Client: An arginine sits on one strand of my target, an FxLYD domain-containing protein from Nitrosotalea, and an aspartate of my antibody Fv pairs with it.

Target sequence: MPTFSFSNMTCTEGVGNVLLTGQFNNNDTFYSVIFLKMLIQDKNGNDLATGYGNISDIKPHESKIFHAITRFSGSFSSCTVQVDNVIPK

Starting Fv: VH: EVQLVESGGGLVQPGGSLRLSCAASGFSIDDLSMHWVRQAPGKGLEWVASILPLAGATYYADSVKGRFTISADTSKNTAYLQMNSLRAEDTAVYYCARFPPPGMPGDPSYWGQGTLVTVSS VL: DIQMTQSPSSLSASVGDRVTITCRASQSIGGYLAWYQQKPGKAPKLLIYSASTLQSGVPSRFSGSRSGTDFTLTISSLQPEDFATYYCQQQMIFSPYTFGQGTKVEIK

Folding the sequences together gives this model.
Amino acid sequence: MPTFSFSNMTCTEGVGNVLLTGQFNNNDTFYSVIFLKMLIQDKNGNDLATGYGNISDIKPHESKIFHAITRFSGSFSSCTVQVDNVIPK
Amino acid sequence: EVQLVESGGGLVQPGGSLRLSCAASGFSIDDLSMHWVRQAPGKGLEWVASILPLAGATYYADSVKGRFTISADTSKNTAYLQMNSLRAEDTAVYYCARFPPPGMPGDPSYWGQGTLVTVSS
Amino acid sequence: DIQMTQSPSSLSASVGDRVTITCRASQSIGGYLAWYQQKPGKAPKLLIYSASTLQSGVPSRFSGSRSGTDFTLTISSLQPEDFATYYCQQQMIFSPYTFGQGTKVEIK
């Protein structure tokens, strides 16, 4: 079972921004903050933009809706997220 | 030029309702989170509510949860705060604001001039 | 919810003094903290964002720093226009945007 997992992720384009929304699943200990790094990439895998998000007060075996956002305008192929840093409770 | 203009404040009795408006110009509220912050006379700043229109997400301070509703009409570029079951402790100047997103350097903060809400018998 | 504990609640100082105001978060907020200045009858004005980055147009006598969950606003040489109330605000996205209680800086 993975320590952390992401599910139900979608990216929505605004004017000058891209918002990533998803579900984060914690299969580990209690964390006061999970810091997230968001990536926008083209079809060749080149980084176009970096964004940020966070999840606060996530208990063992808890799932939370999370958001990440980046400033970006233009075409992209993928919109992904990964854990950047974690702060234990 | 960026502007936020609040309106809809006034005198209301306890238990009453008011709807505040925040008209934005110079940027789209659809792209930015919008916030209401209040300041009671002689007191500090208190965050009240936030909306992130792209996510359809709203957040409230515990002191107003269940009584206040933040919303946005992107076609009018306007945010709203519906305030129900008002109490004397809700008396404050209400600001609408846009804060810099975290991790995005150079973004400015925008604040309106505020609208006064007085809740008194 | 994340609590922001600001101190002192007030201080008296003279023009030219170095002034230090602190703000402590109840849990990690990374560097996502802003400092605002507010004068009577006016909306708050952003001074510092991301803990230490000076907003455009703000004099260089203002600076911000972070050590873990402790944040500091420093005015290196207080000027007459700096007598105001100062607030910290945590700005982690998608969480309550809580303010500290404020610090009133008064003329001695």

Consultant: That is target Arg71, numbering sequentially along each chain, and its partner is heavy Asp107. The site consists mostly of strands, with a loop around target Val15. All the structures and outcomes I describe are predictions, and real binding may differ.

Client: Take heavy Asp31→Phe/light Tyr32→Phe. Asp31 touches target Val15 and makes a backbone hydrogen bond to Asn17, while Tyr32 rests on target Phe35. Does this candidate sacrifice predicted binding strength?

Consultant: Yes, a great deal. The model finds no reliable arrangement for the complex, so I can't separate the two mutations. The starting design remains the current lead.

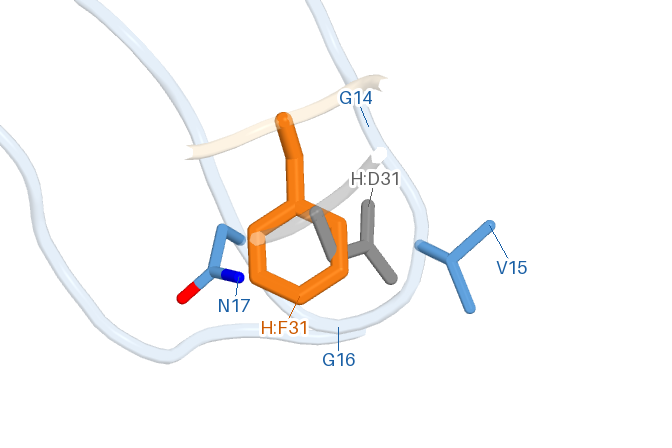
Heavy Asp31→Phe near target Val15 and Asn17, with the old side chain gray, the new one orange and target residues blue. Dashes in these pictures mark polar contacts in a single prediction; some don't hold up in repeat predictions, and the text doesn't count them.

Client: Does heavy Asp31→Phe/Met104→Tyr improve predicted binding? Met104 lies against target Ile69, Thr70 and Arg71.

Consultant: No, it makes it far worse, again without a dependable structure. Both candidates put a bulky ring at heavy 31, which makes it a suspect, though neither tests it alone.

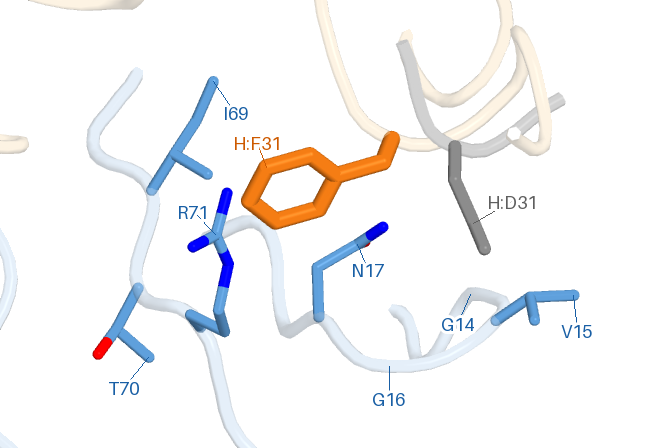
Heavy Asp31→Phe, with target Gly14 to Asn17 and Ile69 to Arg71.

Client: Heavy Pro102 only grazes target Tyr52, and Met104 still covers Ile69 to Arg71. Is heavy Pro102→Tyr/Met104→Phe predicted to bind worse than the current lead?

Consultant: No, better, and it becomes the current lead. Tyr102 meets target Tyr52, Gly53 and Ile69 and hydrogen-bonds to Asn54. Phe104 keeps the methionine's contacts and adds Tyr52. The rings probably cover this largely hydrophobic patch more fully, though they share the credit. Heavy Asp31 also gains a salt bridge to target Arg71.

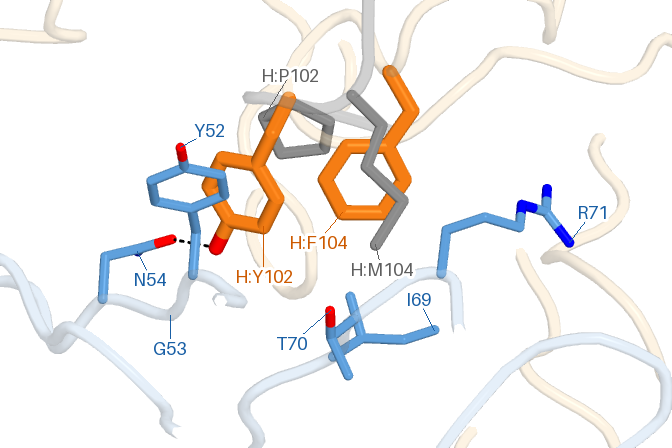
Heavy Pro102→Tyr/Met104→Phe, with target Tyr52, Asn54, Ile69 and Arg71.

Client: I'm thinking about light Tyr32→Val, where the tyrosine leans on target Phe35. Worth it?

Consultant: Probably not; binding is predicted to fall. Valine makes no lasting contact, presumably because it is too short to reach. Heavy Tyr102 also loses its hydrogen bond to target Asn54.

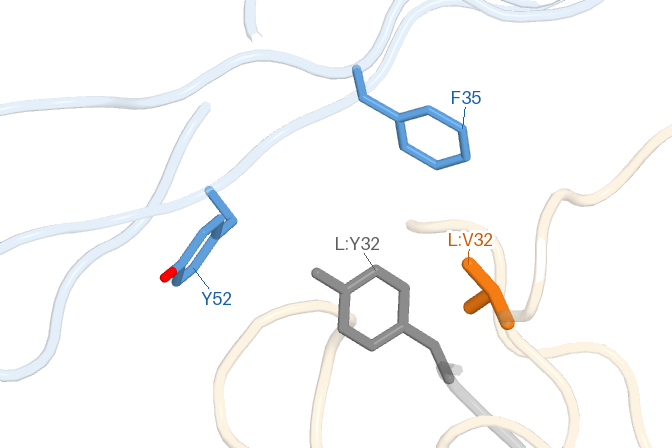
Light Tyr32→Val, with target Phe35 and Tyr52.

Client: Heavy Leu54 sits against target Thr12, Glu13, Gly14 and Leu19. Would Leu54→Asn be worth keeping?

Consultant: No, modelled binding declines. Asparagine only brushes target Gly14, Asn17 and Leu19. A polar amide is probably a poor substitute for leucine's nonpolar fit against Leu19.

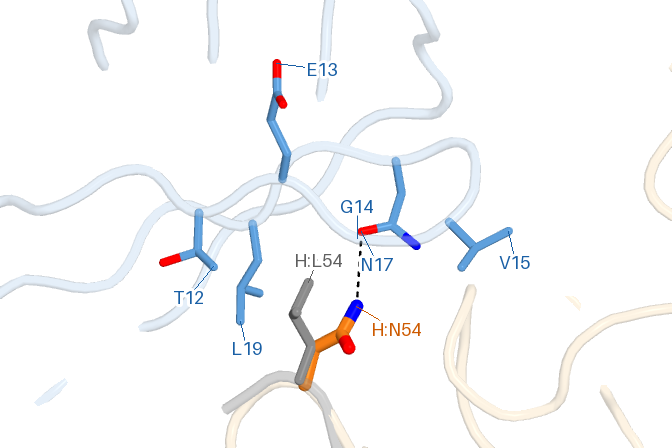
Heavy Leu54→Asn, with target Thr12, Gly14 and Leu19.

Client: Does light Tyr32→Met/Ile93→Leu sacrifice strength? Those residues contact target Phe35 and Ile69, respectively.

Consultant: No, predicted strength is about the same, and the current lead stays. Met32 still reaches target Phe35, while Leu93 keeps Ile69 and adds a backbone hydrogen bond to Asn54. Heavy Tyr102 loses its own bond to Asn54, so gains and losses may cancel. Reach seems to matter more than a ring at light 32.

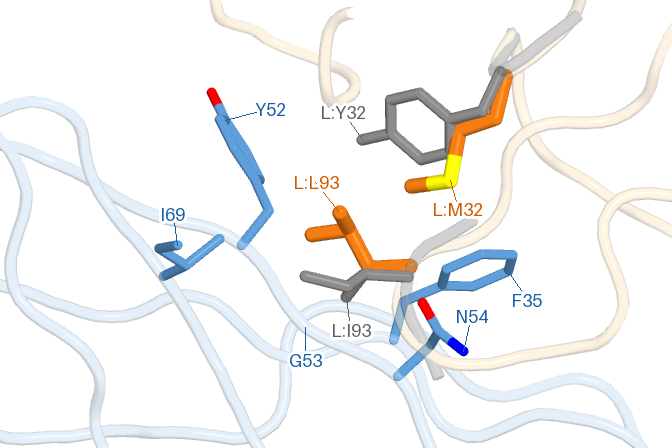
Light Tyr32→Met/Ile93→Leu, with target Phe35, Asn54 and Ile69.

Client: Light Phe94, in CDR-L3, rests on target His67. Does Phe94→Asp improve binding?

Consultant: Yes, an improvement is predicted, and this becomes the current lead. Asp94 touches target Phe66 and His67 and hydrogen-bonds to both the backbone and side chain of His67. The carboxylate likely satisfies polar groups that a phenyl ring can only cover. Heavy Leu32 also picks up target Asn17 and Ile69.

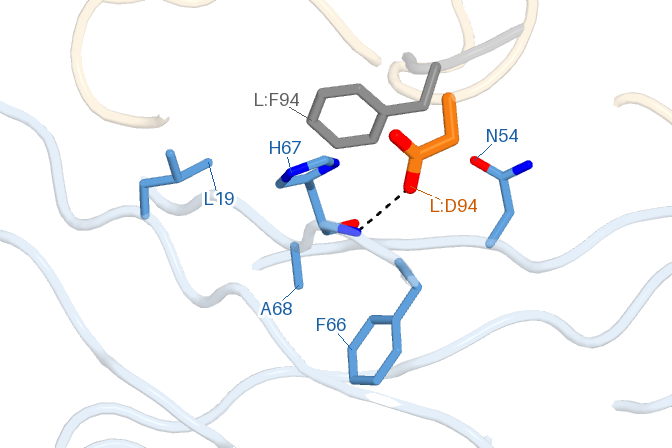
Light Phe94→Asp, with target Phe66, His67 and Ala68.

Client: Light Met92 contacts target Phe35 and Asn54. Is the Met92→Phe variant worse than the current lead?

Consultant: Yes, far worse in the prediction. Phe92 reaches target Val33 and Phe35 and makes a backbone hydrogen bond to Asn54, but heavy Tyr102 loses its hydrogen bonds to that asparagine. The ring may disturb its neighbors in this setting, though the contacts hardly explain so large a drop.

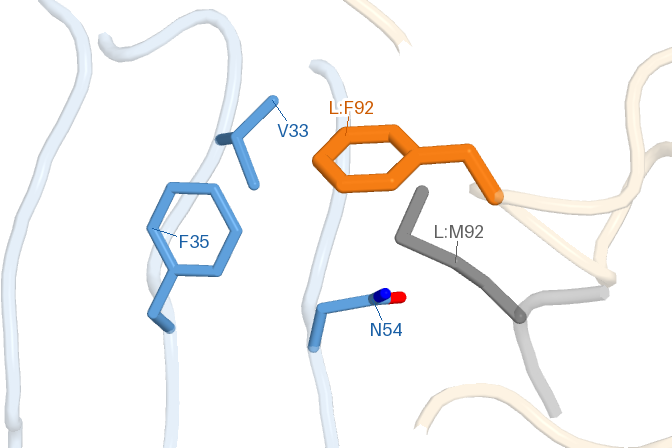
Light Met92→Phe, with target Val33, Phe35 and Asn54.

Client: What about heavy Pro108→Glu? That CDR-H3 proline has no consistent contact with the target. Worth it?

Consultant: Probably not by itself; weaker binding is expected. Glu108 forms a salt bridge with target Arg71, but heavy Leu32 loses target Asn17 and Ile69, and heavy Tyr102 loses Gly53. Here the new charge pair may not repay the lost packing.

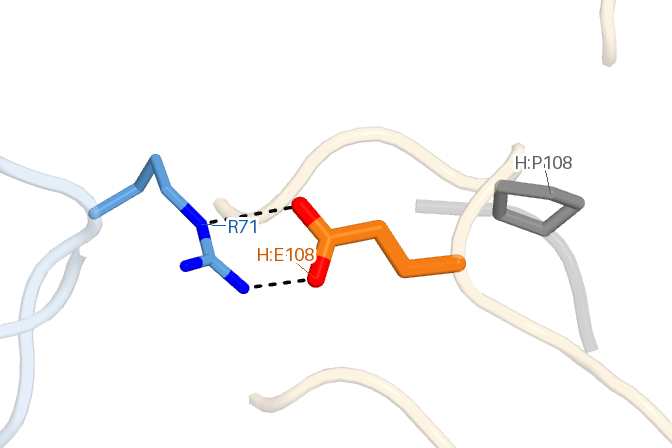
Heavy Pro108→Glu, with target Arg71.

Client: Heavy Ala57 just skims target His67. If Ala57→Asn were adopted, would it be worth keeping?

Consultant: No, predicted binding declines sharply. Asn57 meets target His67 and hydrogen-bonds to it, while heavy Leu32 slips off target Asn17. Those changes don't account for the size of the loss.

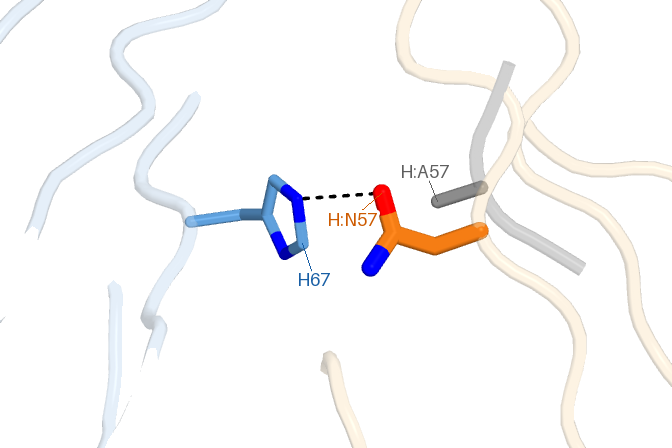
Heavy Ala57→Asn, with target His67.

Client: Does heavy Ser28→Val/light Met92→Asn/light Ile93→Gln sacrifice strength? Ser28 touches target Val15, Met92 touches Phe35 and Asn54, and Ile93 touches His67 and Ile69.

Consultant: Yes, a large loss is predicted, and no trustworthy complex emerges. Making both light residues polar could spoil their packing against target Phe35 and Ile69, but any of the three mutations might be responsible.

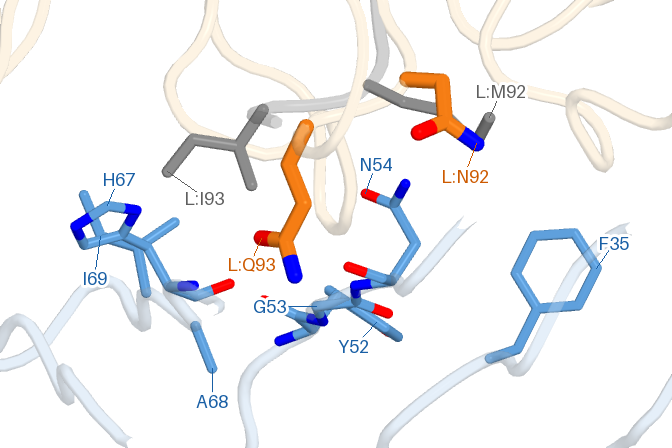
Light Met92→Asn/Ile93→Gln, laid onto the earlier design's pose, with target Phe35, Asn54, His67 and Ile69.

Client: Heavy Asp107 has its salt bridge to target Arg71. Does Asp107→Glu improve binding?

Consultant: No, it makes predicted binding worse. The bridge survives, but heavy Phe104 loses target Tyr52, heavy Leu32 loses Asn17, and light Ser28 loses Phe35. The extra methylene may shift how the antibody sits.

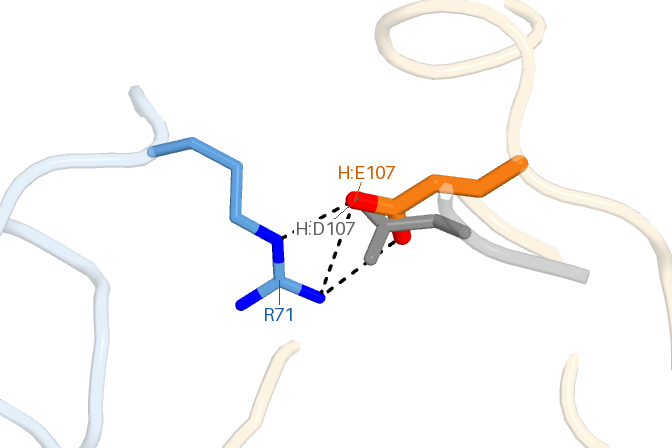
Heavy Asp107→Glu, with target Arg71.

Client: Heavy Phe104 lies on target Tyr52, Ile69 and Thr70. Is Phe104→Tyr worse than the current lead?

Consultant: Yes, the model rates it worse. Tyr104 keeps target Tyr52 and Thr70 and hydrogen-bonds to the backbone of Arg71, but leaves Ile69. Accommodating the hydroxyl may draw the ring away from a more useful hydrophobic contact.

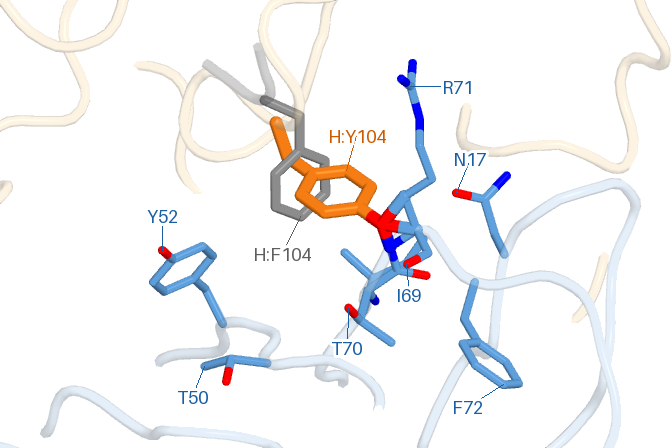
Heavy Phe104→Tyr, with target Tyr52, Ile69, Thr70 and Arg71.

Client: I'm considering heavy Asp30→Tyr/heavy Ala55→Pro/light Asp94→Tyr. Asp30 has a backbone hydrogen bond to target Asn17, Ala55 grazes Leu19, Thr21 and His67, and Asp94 touches Phe66 and hydrogen-bonds to His67. Worth it?

Consultant: Probably not; predicted binding falls steeply, and the complex can't be placed with confidence. Removing the carboxylate at light 94 is a plausible cause, but the heavy mutations may contribute too.

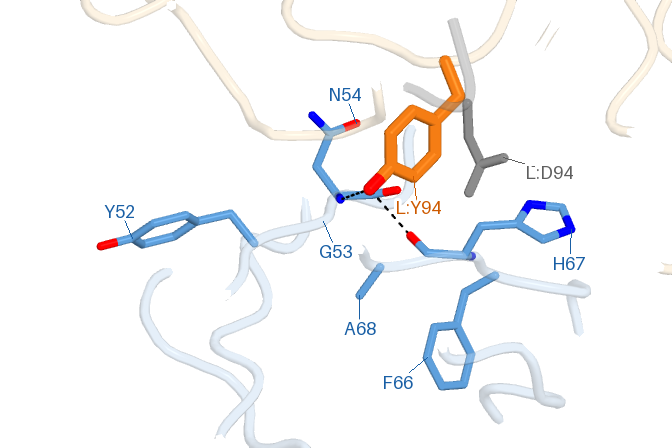
Light Asp94→Tyr, with target Phe66, His67 and Ala68.

Client: Heavy Asp31 currently forms a salt bridge with target Arg71. Would Asp31→Ser be worth keeping?

Consultant: Not especially; computed binding barely changes, so aspartate stays. Ser31 touches target Val15 and makes a backbone hydrogen bond to Asn17, as the starting aspartate does. That bond needs no charged side chain, and this salt bridge appears dispensable.

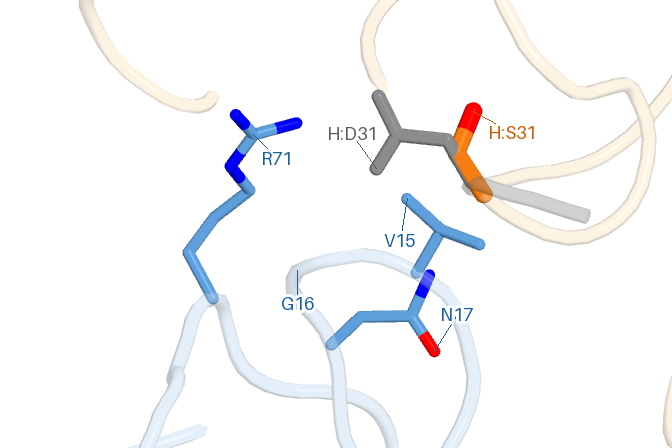
Heavy Asp31→Ser, with target Val15, Asn17 and Arg71.

Client: Does heavy Pro108→Glu/light Gln27→His/light Met92→Phe sacrifice strength? Pro108 makes no stable contact, Gln27 touches target Val33, and Met92 touches Phe35 and Asn54.

Consultant: No, predicted strength improves, making this the current lead. His27 spreads over target Ser32, Val33 and Asp57 and hydrogen-bonds to Asp57. Phe92 covers Val33, Phe35 and Asn54. Glu108 pairs with target Arg71 as heavy Asp31 lets go of it. Glu108 and Phe92 each lower predicted binding alone, so His27 may supply the gain, or the mutations may cooperate. No candidate isolates His27.

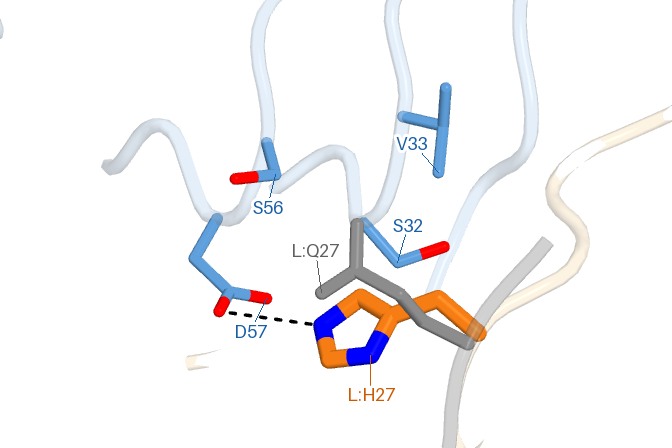
Light Gln27→His, with target Ser32, Val33, Ser56 and Asp57.

Client: Does heavy Asp31→Ser/Ala55→Tyr improve binding? Asp31 now touches target Val15 and has its backbone bond to Asn17, while Ala55 lightly contacts Leu19, Thr21 and His67.

Consultant: No, it is predicted to be far worse, with no credible structure. Ser31 alone is roughly neutral in the previous lead, so suspicion falls on Tyr55, which may be too large for the space.

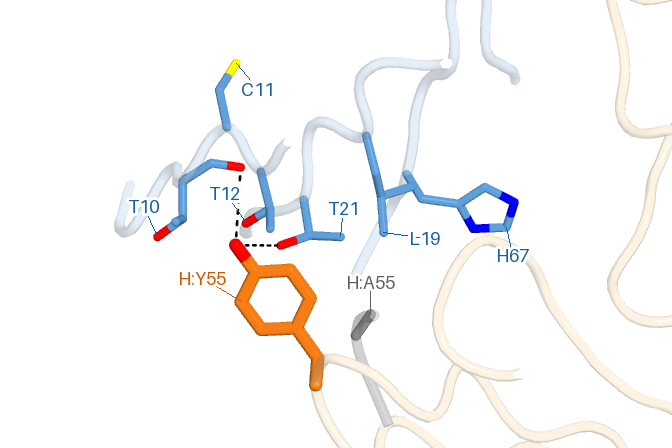
Heavy Ala55→Tyr, with target Thr12, Leu19, Thr21 and His67.

Client: Which design comes out best overall?

Consultant: The one carrying heavy Pro102→Tyr/Met104→Phe/Pro108→Glu and light Gln27→His/Met92→Phe/Phe94→Asp. It is predicted to bind far better than the start, with a confidently modelled interface.

Final Fv: VH: EVQLVESGGGLVQPGGSLRLSCAASGFSIDDLSMHWVRQAPGKGLEWVASILPLAGATYYADSVKGRFTISADTSKNTAYLQMNSLRAEDTAVYYCARFPPYGFPGDESYWGQGTLVTVSS VL: DIQMTQSPSSLSASVGDRVTITCRASHSIGGYLAWYQQKPGKAPKLLIYSASTLQSGVPSRFSGSRSGTDFTLTISSLQPEDFATYYCQQQFIDSPYTFGQGTKVEIK

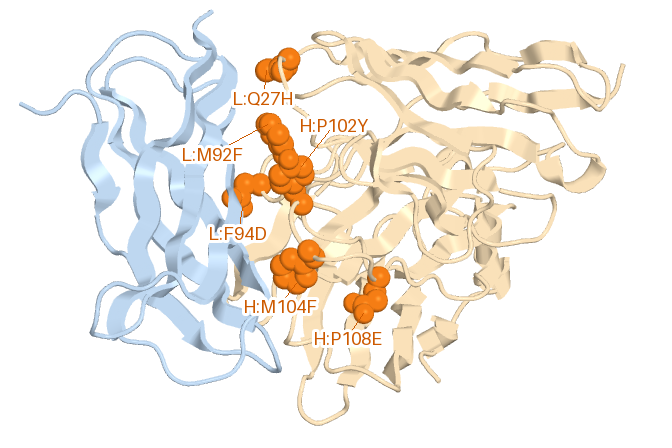
The whole final complex, with the target pale blue, the binder pale orange and the side chains that differ from the start as orange spheres.

Client: So what does this target want from a binder?

Consultant: The predictions favor hydrophobic cover with a few well-placed polar partners. Around target Tyr52 and Ile69, they favor the aromatic pair of heavy Tyr102 and Phe104. Target Leu19 suits a nonpolar residue like heavy Leu54, and target Phe35 suits a side chain at light 32 long enough to reach it.

For polar contacts, they favor light Asp94 at target His67 and the short carboxylate of heavy Asp107 at target Arg71. Light His27, facing target Asp57, is favored in combination with light Phe92 and heavy Glu108, neither of which helps alone. Heavy 31 tolerates aspartate or serine.

They argue against valine at light 32, asparagine at heavy 54 or 57, tyrosine at heavy 104 and glutamate at heavy 107. Less certainly, they disfavor bulky rings at heavy 31 or 55 and amides at light 92 and 93. They also warn against judging a mutation by its new hydrogen bond or salt bridge, since several candidates gain one while losing contacts elsewhere and are predicted to bind worse.